# A nanobody against MoaC, mutation by mutation

The starting design was a nanobody directed at MoaC, the probable cyclic pyranopterin monophosphate synthase of *Pyrobaculum aerophilum*. All structures here were computed, so every effect on binding is a prediction, not a measurement. Residues are numbered sequentially along each chain, not by an antibody scheme.

Target: MIVDISKKPDVFRYARASANADVKKCNTAVAAKAATVASRYLPFLHPLPLSATAWCKDGKFYVEGIAHWQTGVEMDVLFGVLVGLLGSGAVKIENLRVEIKQKQTTPPIIENVNTSEAPITREGDLVASAYGRMKVVNLDIVKNPVEKGHPIYAAQTAAALNAKRLCELLGGPCPSVQHFKIEIITSDSVEVRTFIKARDITPAPEALFSAGVALLTIWDMIKKYEKDENGQYPYTYISELHLD

Starting nanobody: EVQLVESGGGLVQPGGSLTLSCAASGFTFSEYDLAWYRQAPGKKRELVAAIYSGGNTLYMDSVKGRFTISRDNAKNSVYLQMNSLRAEDTAVYYCARDSPYDEYFDYWGQGTLVTVSS

A model of the two together, with the target as the first chain:
Amino acid sequence: MIVDISKKPDVFRYARASANADVKKCNTAVAAKAATVASRYLPFLHPLPLSATAWCKDGKFYVEGIAHWQTGVEMDVLFGVLVGLLGSGAVKIENLRVEIKQKQTTPPIIENVNTSEAPITREGDLVASAYGRMKVVNLDIVKNPVEKGHPIYAAQTAAALNAKRLCELLGGPCPSVQHFKIEIITSDSVEVRTFIKARDITPAPEALFSAGVALLTIWDMIKKYEKDENGQYPYTYISELHLD
Amino acid sequence: EVQLVESGGGLVQPGGSLTLSCAASGFTFSEYDLAWYRQAPGKKRELVAAIYSGGNTLYMDSVKGRFTISRDNAKNSVYLQMNSLRAEDTAVYYCARDSPYDEYFDYWGQGTLVTVSS
Repeated sequence: MIVDISKKPDVFRYARASANADVKKCNTAVAAKAATVASRYLPFLHPLPLSATAWCKDGKFYVEGIAHWQTGVEMDVLFGVLVGLLGSGAVKIENLRVEIKQKQTTPPIIENVNTSEAPITREGDLVASAYGRMKVVNLDIVKNPVEKGHPIYAAQTAAALNAKRLCELLGGPCPSVQHFKIEIITSDSVEVRTFIKARDITPAPEALFSAGVALLTIWDMIKKYEKDENGQYPYTYISELHLD
Repeated sequence: EVQLVESGGGLVQPGGSLTLSCAASGFTFSEYDLAWYRQAPGKKRELVAAIYSGGNTLYMDSVKGRFTISRDNAKNSVYLQMNSLRAEDTAVYYCARDSPYDEYFDYWGQGTLVTVSS
């Protein structure tokens, strides 16, 4: 279910997300674009008119966004970071998190920064596996139906669909997916493992993307219960996301 | 001013029962979702149960079948009936109301202590 927001007022919504990754050149253009279309990929996100900016500094990749709208923008900017890093050739992503989210009565200022692009290399094995881990406060809720649906089943479906859709965001040749498998385990955290076979080119970016999408889908479905009294996420983040 | 005031906490033996109450004021109670959270010493605050404005409920696995959340819109109150209490249920219990602006609980009571010990 997409939550009914028909009674919520428009206010200026701001969020900034970040992750650590070791990449040669940042693809900030892809990150900013991906954030603006995140609701097409994360199945329970409300569409909104997002403005987004991305940059890199000191081994961290950032996306921030604003909208004058009824919903927060933190999931959209998290998605932008994920896609931006994959478009930058990242194979290991750490600490994908919301640094801050805010509501404002006046428009926040987002500075225009120079955008950059990086070529993505599709060399590698035709079989890829990825692992992701997300820290959550309310682990039990992940295993049970919530108002939006069942988080694990929704994540499995979202990941499978999205395994075929990363090239819409990155451009270039798309792997012909021959097999997709996902396993989600709830231990002391939420753990995901994806496995993809492709015909022609490596699906390594898609293995990472589908794992990240699974975790972001779970996060989005449980976020009402993960936020503290200030609407922040002090304990909820994707701690690691990497190729096996 | 939004206020949430919890009551009904205390000392109880394992297997015992308590009813927690939360009196609300300063908003149109029937339009909001309510939740009970708890925080044990040295632990993060965690969800226990939620009740939506429409009356549907959500429970964590650790309390399902033992606890019942309910609301009385005429009395502007939300309740937590706690049965078959265990030592691990020892915590400060908080009542919370959802935000009109975002998907989270933005107003919290001061809490009521529940101690389960033999």

The nanobody's CDR3 lay against a lysine-rich surface, where its D98, D102 and E103 formed salt bridges. From CDR2, Y52 and L58 met target Y225, while framework residues R45 and W108 reached target E229.

## CDR3 and the edge of CDR2

Predicted affinity after N56S/Y101W stood level with that of the starting design. Binder position 56 made no stable contact with either side chain. Tryptophan at 101 kept the tyrosine's packing against target P9 and K103 and its backbone hydrogen bond to R13. It also reached target V11, to no evident benefit, and neither mutation was kept.

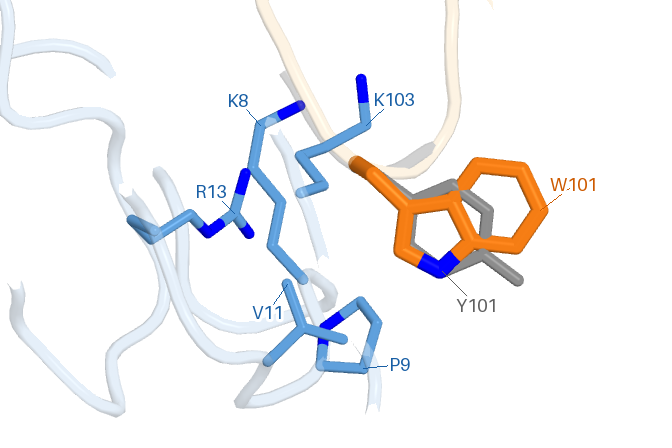
Y101W beside target P9, V11, R13 and K103, with the old side chain gray, the new one orange and target residues blue. Here and below, any dashes link polar atoms that lie close in one sampled model; the text follows the consensus of the predictions, so the two can differ.

The N56S/E103Y change seemed to hurt predicted binding. Binder E103 had formed salt bridges with target K148 and K223. Tyrosine lay against both lysines but had no charge to offer them. That loss probably explained the decline, since S56 remained out of contact, and a new salt bridge from binder D102 to target R13 did not make up for it.

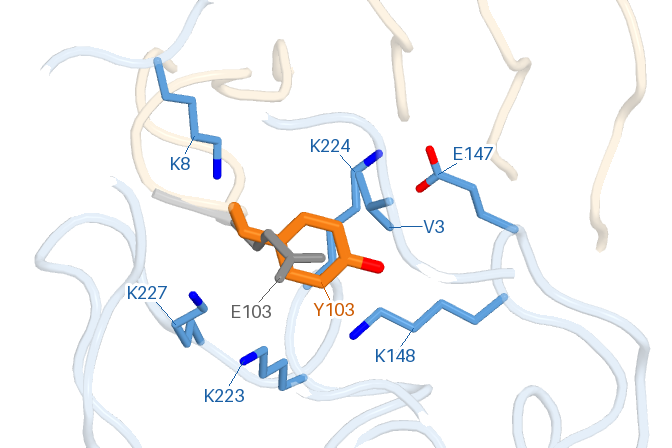
E103Y among target V3, K148, K223, K224 and K227.

The bottom line on S53H/N56S was slightly improved binding in the model. Histidine grazed target E147, where the serine had made no lasting contact, and S56 still touched nothing consistently. Elsewhere, binder E31 gained a salt bridge to target K7, and binder D33 settled against target K224. Neither mutation could be credited alone, and the pair became the running best.

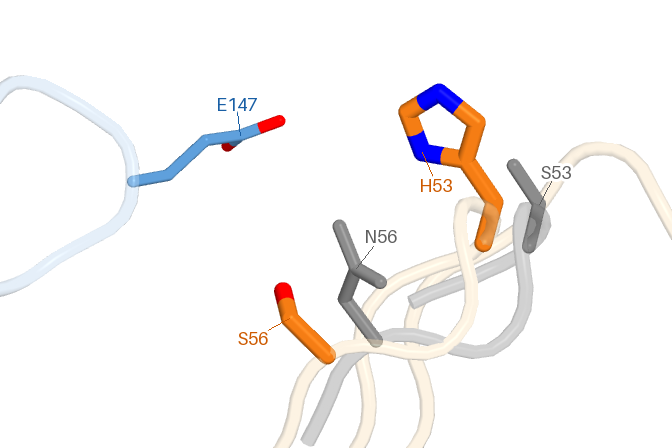
S53H/N56S near target E147.

Under the H53S/S56Y variant, interaction with the target was predicted to be unaffected. Binder Y56 hydrogen-bonded to the backbone of target P145 and rested on V146 and E147. However, the histidine's light touch disappeared, as did packing between binder D98 and target K224. Gains and losses may have cancelled, and the running best stayed.

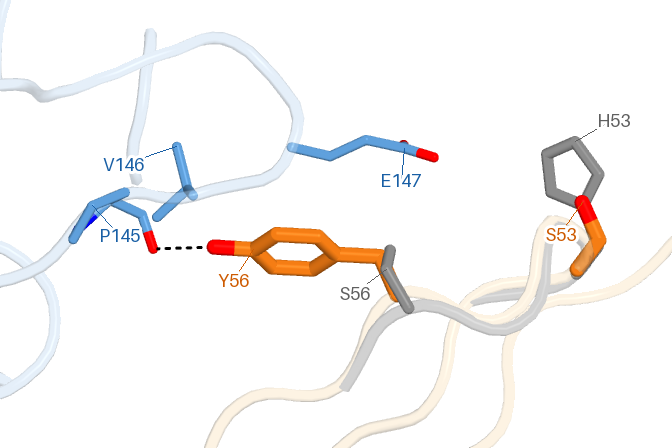
H53S/S56Y beside target P145, V146 and E147.

## Small side chains in the loops

Computed affinity after H53S/S99N stood below that of the running best. Binder position 99 exchanged a glancing contact with target K8 for one with K103, and position 53 left target E147. The salt bridge from binder E31 to target K7 also vanished, although the framework gained hydrogen bonds. Because H53S had been tolerated in the previous variant, asparagine was the likelier cause.

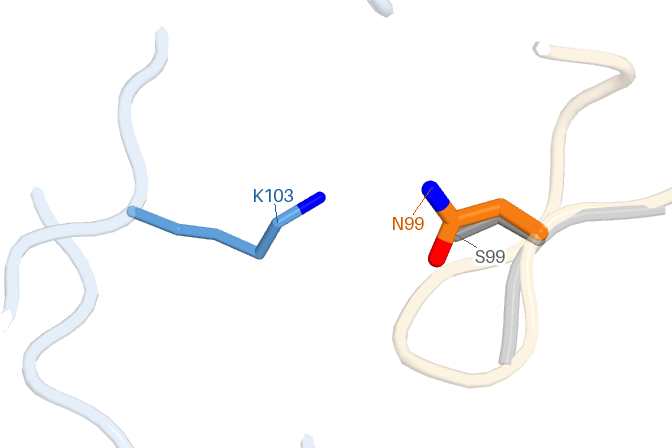
S99N near target K103.

The A50G/H53S change seemed to do nothing for modelled binding and was not kept. The mutations removed faint contacts with target Y225 and E147, respectively. Binder Y52 stopped packing against target Y225 but gained a hydrogen bond to the backbone of E147, perhaps an even exchange.

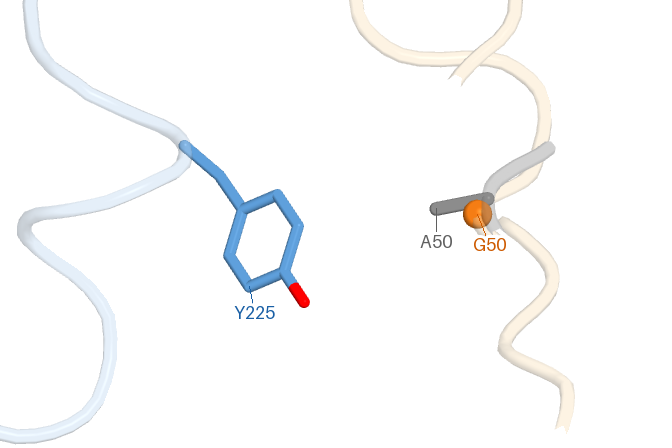
A50G beside target Y225.

## Across the three loops

For Y32N/H53S/S56W/Y107S, the bottom line was slightly improved predicted binding. Tryptophan at 56 spread over target P145, V146 and E147, which serine had not engaged. The new residues at 32, 53 and 107 made no stable contact, and binder R45 lost its salt bridge to target E229. The broad indole ring was a plausible source of the gain, though it was not isolated here. All four mutations were carried forward.

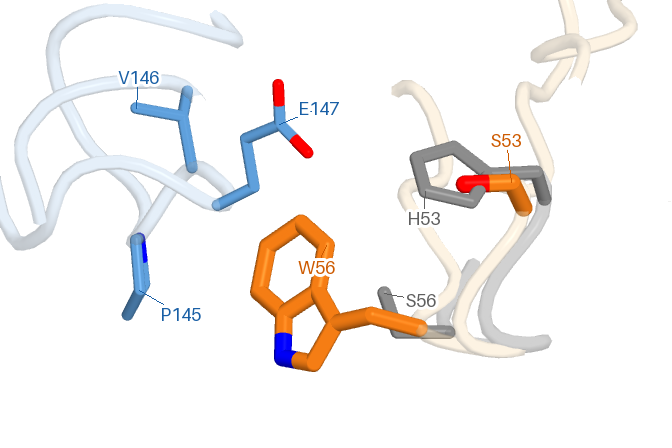
S56W and H53S beside target P145, V146 and E147.

Under the E31Y/Y101M/D102P variant, interaction was predicted to be strongly disfavoured. Beforehand, binder E31 had paired with target K7, binder D102 with target K101 and K227, and binder Y101 had covered target P9, V11 and K103. The variant could not be placed reliably on the target, so its contacts were unknown. Removing two charges and a ring, or constraining the loop with proline, could each have contributed.

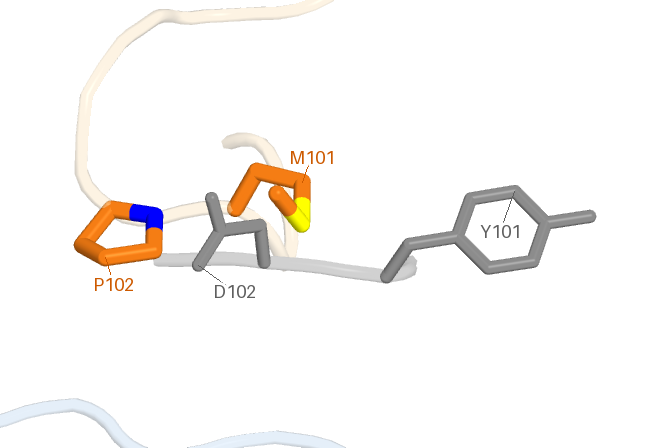
Y101M and D102P, with the old binder overlaid on the new pose and no target residue near enough to draw.

Expected affinity after N32H/S99T stood level with that of the running best. Binder position 32 stayed off the interface. Threonine lost the serine's slight contact with target K8, and binder E103 lost packing against target K223, apparently at little cost. Neither mutation was retained.

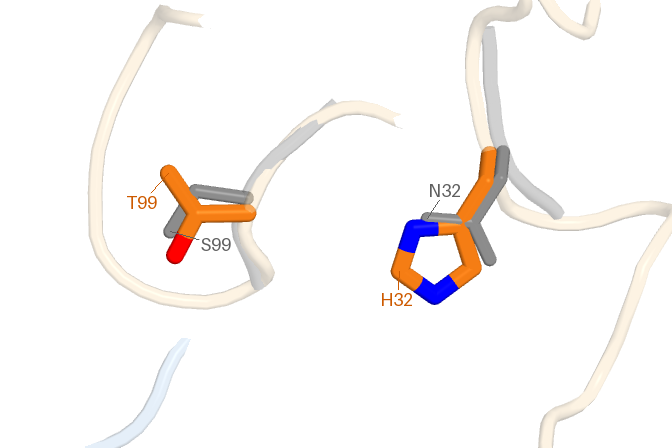
N32H/S99T, with no target residue close enough to show.

The N32H/Y104W change seemed to make no difference to predicted binding and was also dropped. H32 again had no partner. Like tyrosine, W104 lay along target K227, E229, N230 and G231, and it added D228. Among other shifts, binder D102 traded its salt bridge with target K227 for bridges with R13 and K103. Tyrosine appeared to be large enough already.

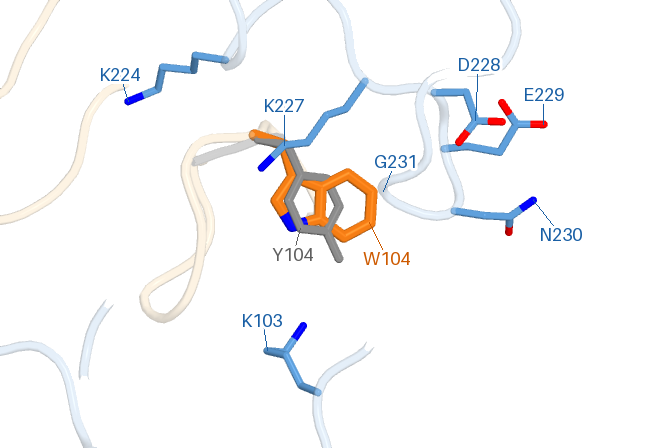
Y104W along target K227, D228, E229, N230 and G231.

## CDR2 and the target loop around V146

The bottom line on L58I was slightly improved computed binding, making it the running best. Leucine had touched target I141 and Y225, whereas isoleucine touched V146 and Y225. Binder M60 also gained contact with target N138. The two side chains are equal in size, so branching nearer the backbone probably suited this hydrophobic patch a little better.

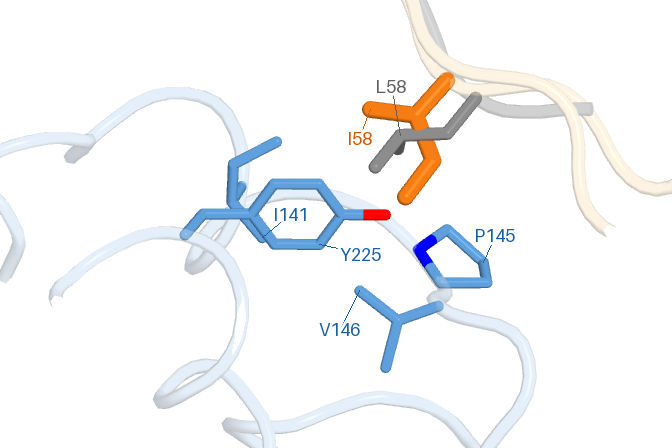
L58I among target I141, P145, V146 and Y225.

Under the W56Y variant, the modelled interaction was unaffected. Tyrosine kept the contacts with target V146 and E147 and replaced packing against P145 with a hydrogen bond to its backbone. Either aromatic residue seemed adequate, and tryptophan remained.

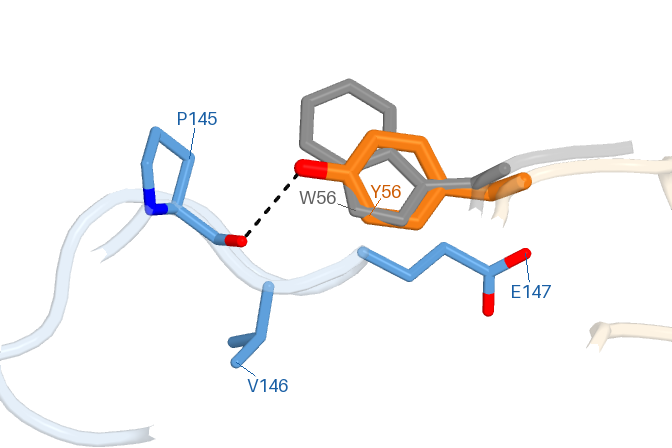
W56Y against target P145, V146 and E147.

Predicted affinity after G54S stood above that of the running best. Glycine had made no persistent contact, while serine formed a hydrogen bond to target E147. A small hydroxyl side chain can add such a bond with little crowding, which likely explained the gain. The mutation was carried forward.

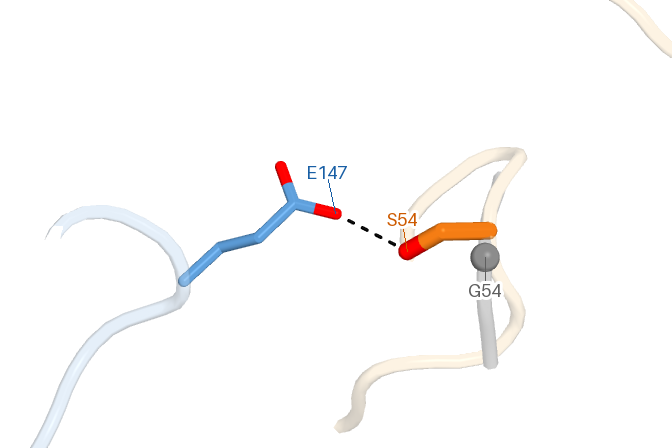
G54S beside target E147.

## CDR3 at target K224

The D98Y change seemed to leave predicted binding as it was, and it was not adopted. Tyrosine replaced a salt bridge to target K224 with packing. Binder D102 lost its bridges to target K101 and K227 but escaped the like charge of E74. Binder K44 and P100 gained hydrogen bonds to target Y235 and K8, respectively, which may have balanced the losses.

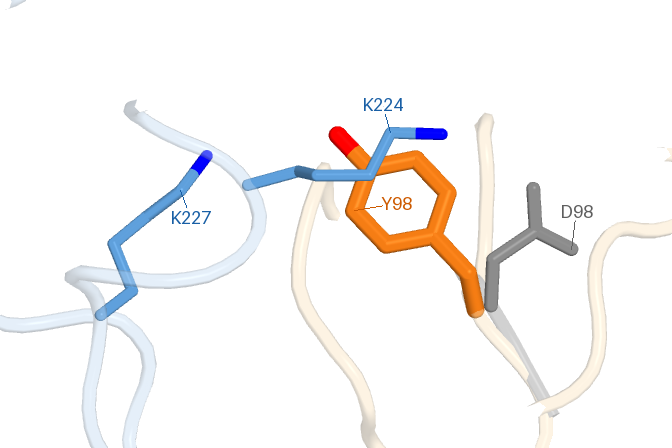
D98Y near target K224 and K227.

## The whole interface

The best design overall carried Y32N/G54S/N56W/L58I/Y107S. It was predicted to bind far better than the start, and its interface was modelled with confidence.

Final nanobody: EVQLVESGGGLVQPGGSLTLSCAASGFTFSENDLAWYRQAPGKKRELVAAIYSSGWTIYMDSVKGRFTISRDNAKNSVYLQMNSLRAEDTAVYYCARDSPYDEYFDSWGQGTLVTVSS

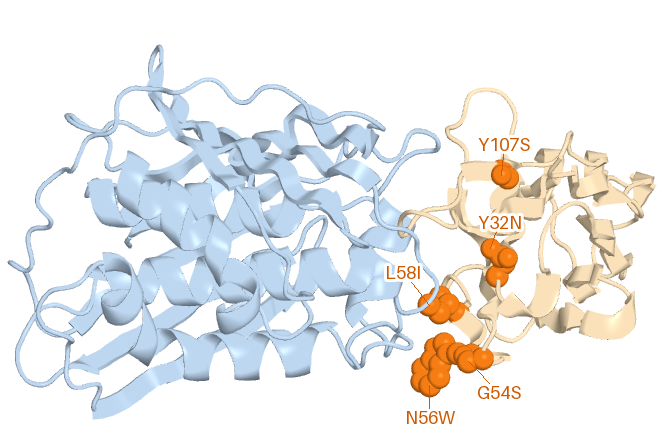
The final complex, with the target pale blue, the binder pale orange and side chains that differ from the start as orange spheres.

The predictions favoured acidic binder residues facing the target's lysines, most clearly E103. Binder E31, D33, D98 and D102 also formed salt bridges, although tyrosine served equally at 98. Binder positions 101 and 104 accepted either tyrosine or tryptophan, while Y52 and F105, never varied, supplied packing around target Y225.

Along target P145 to E147, the predictions favoured a small hydrogen-bonding residue at binder position 54, isoleucine at 58 and probably an aromatic ring at 56. They argued against neutralising E103, placing asparagine at 99, or combining E31Y/Y101M/D102P, though each of these warnings came from a variant with more than one mutation.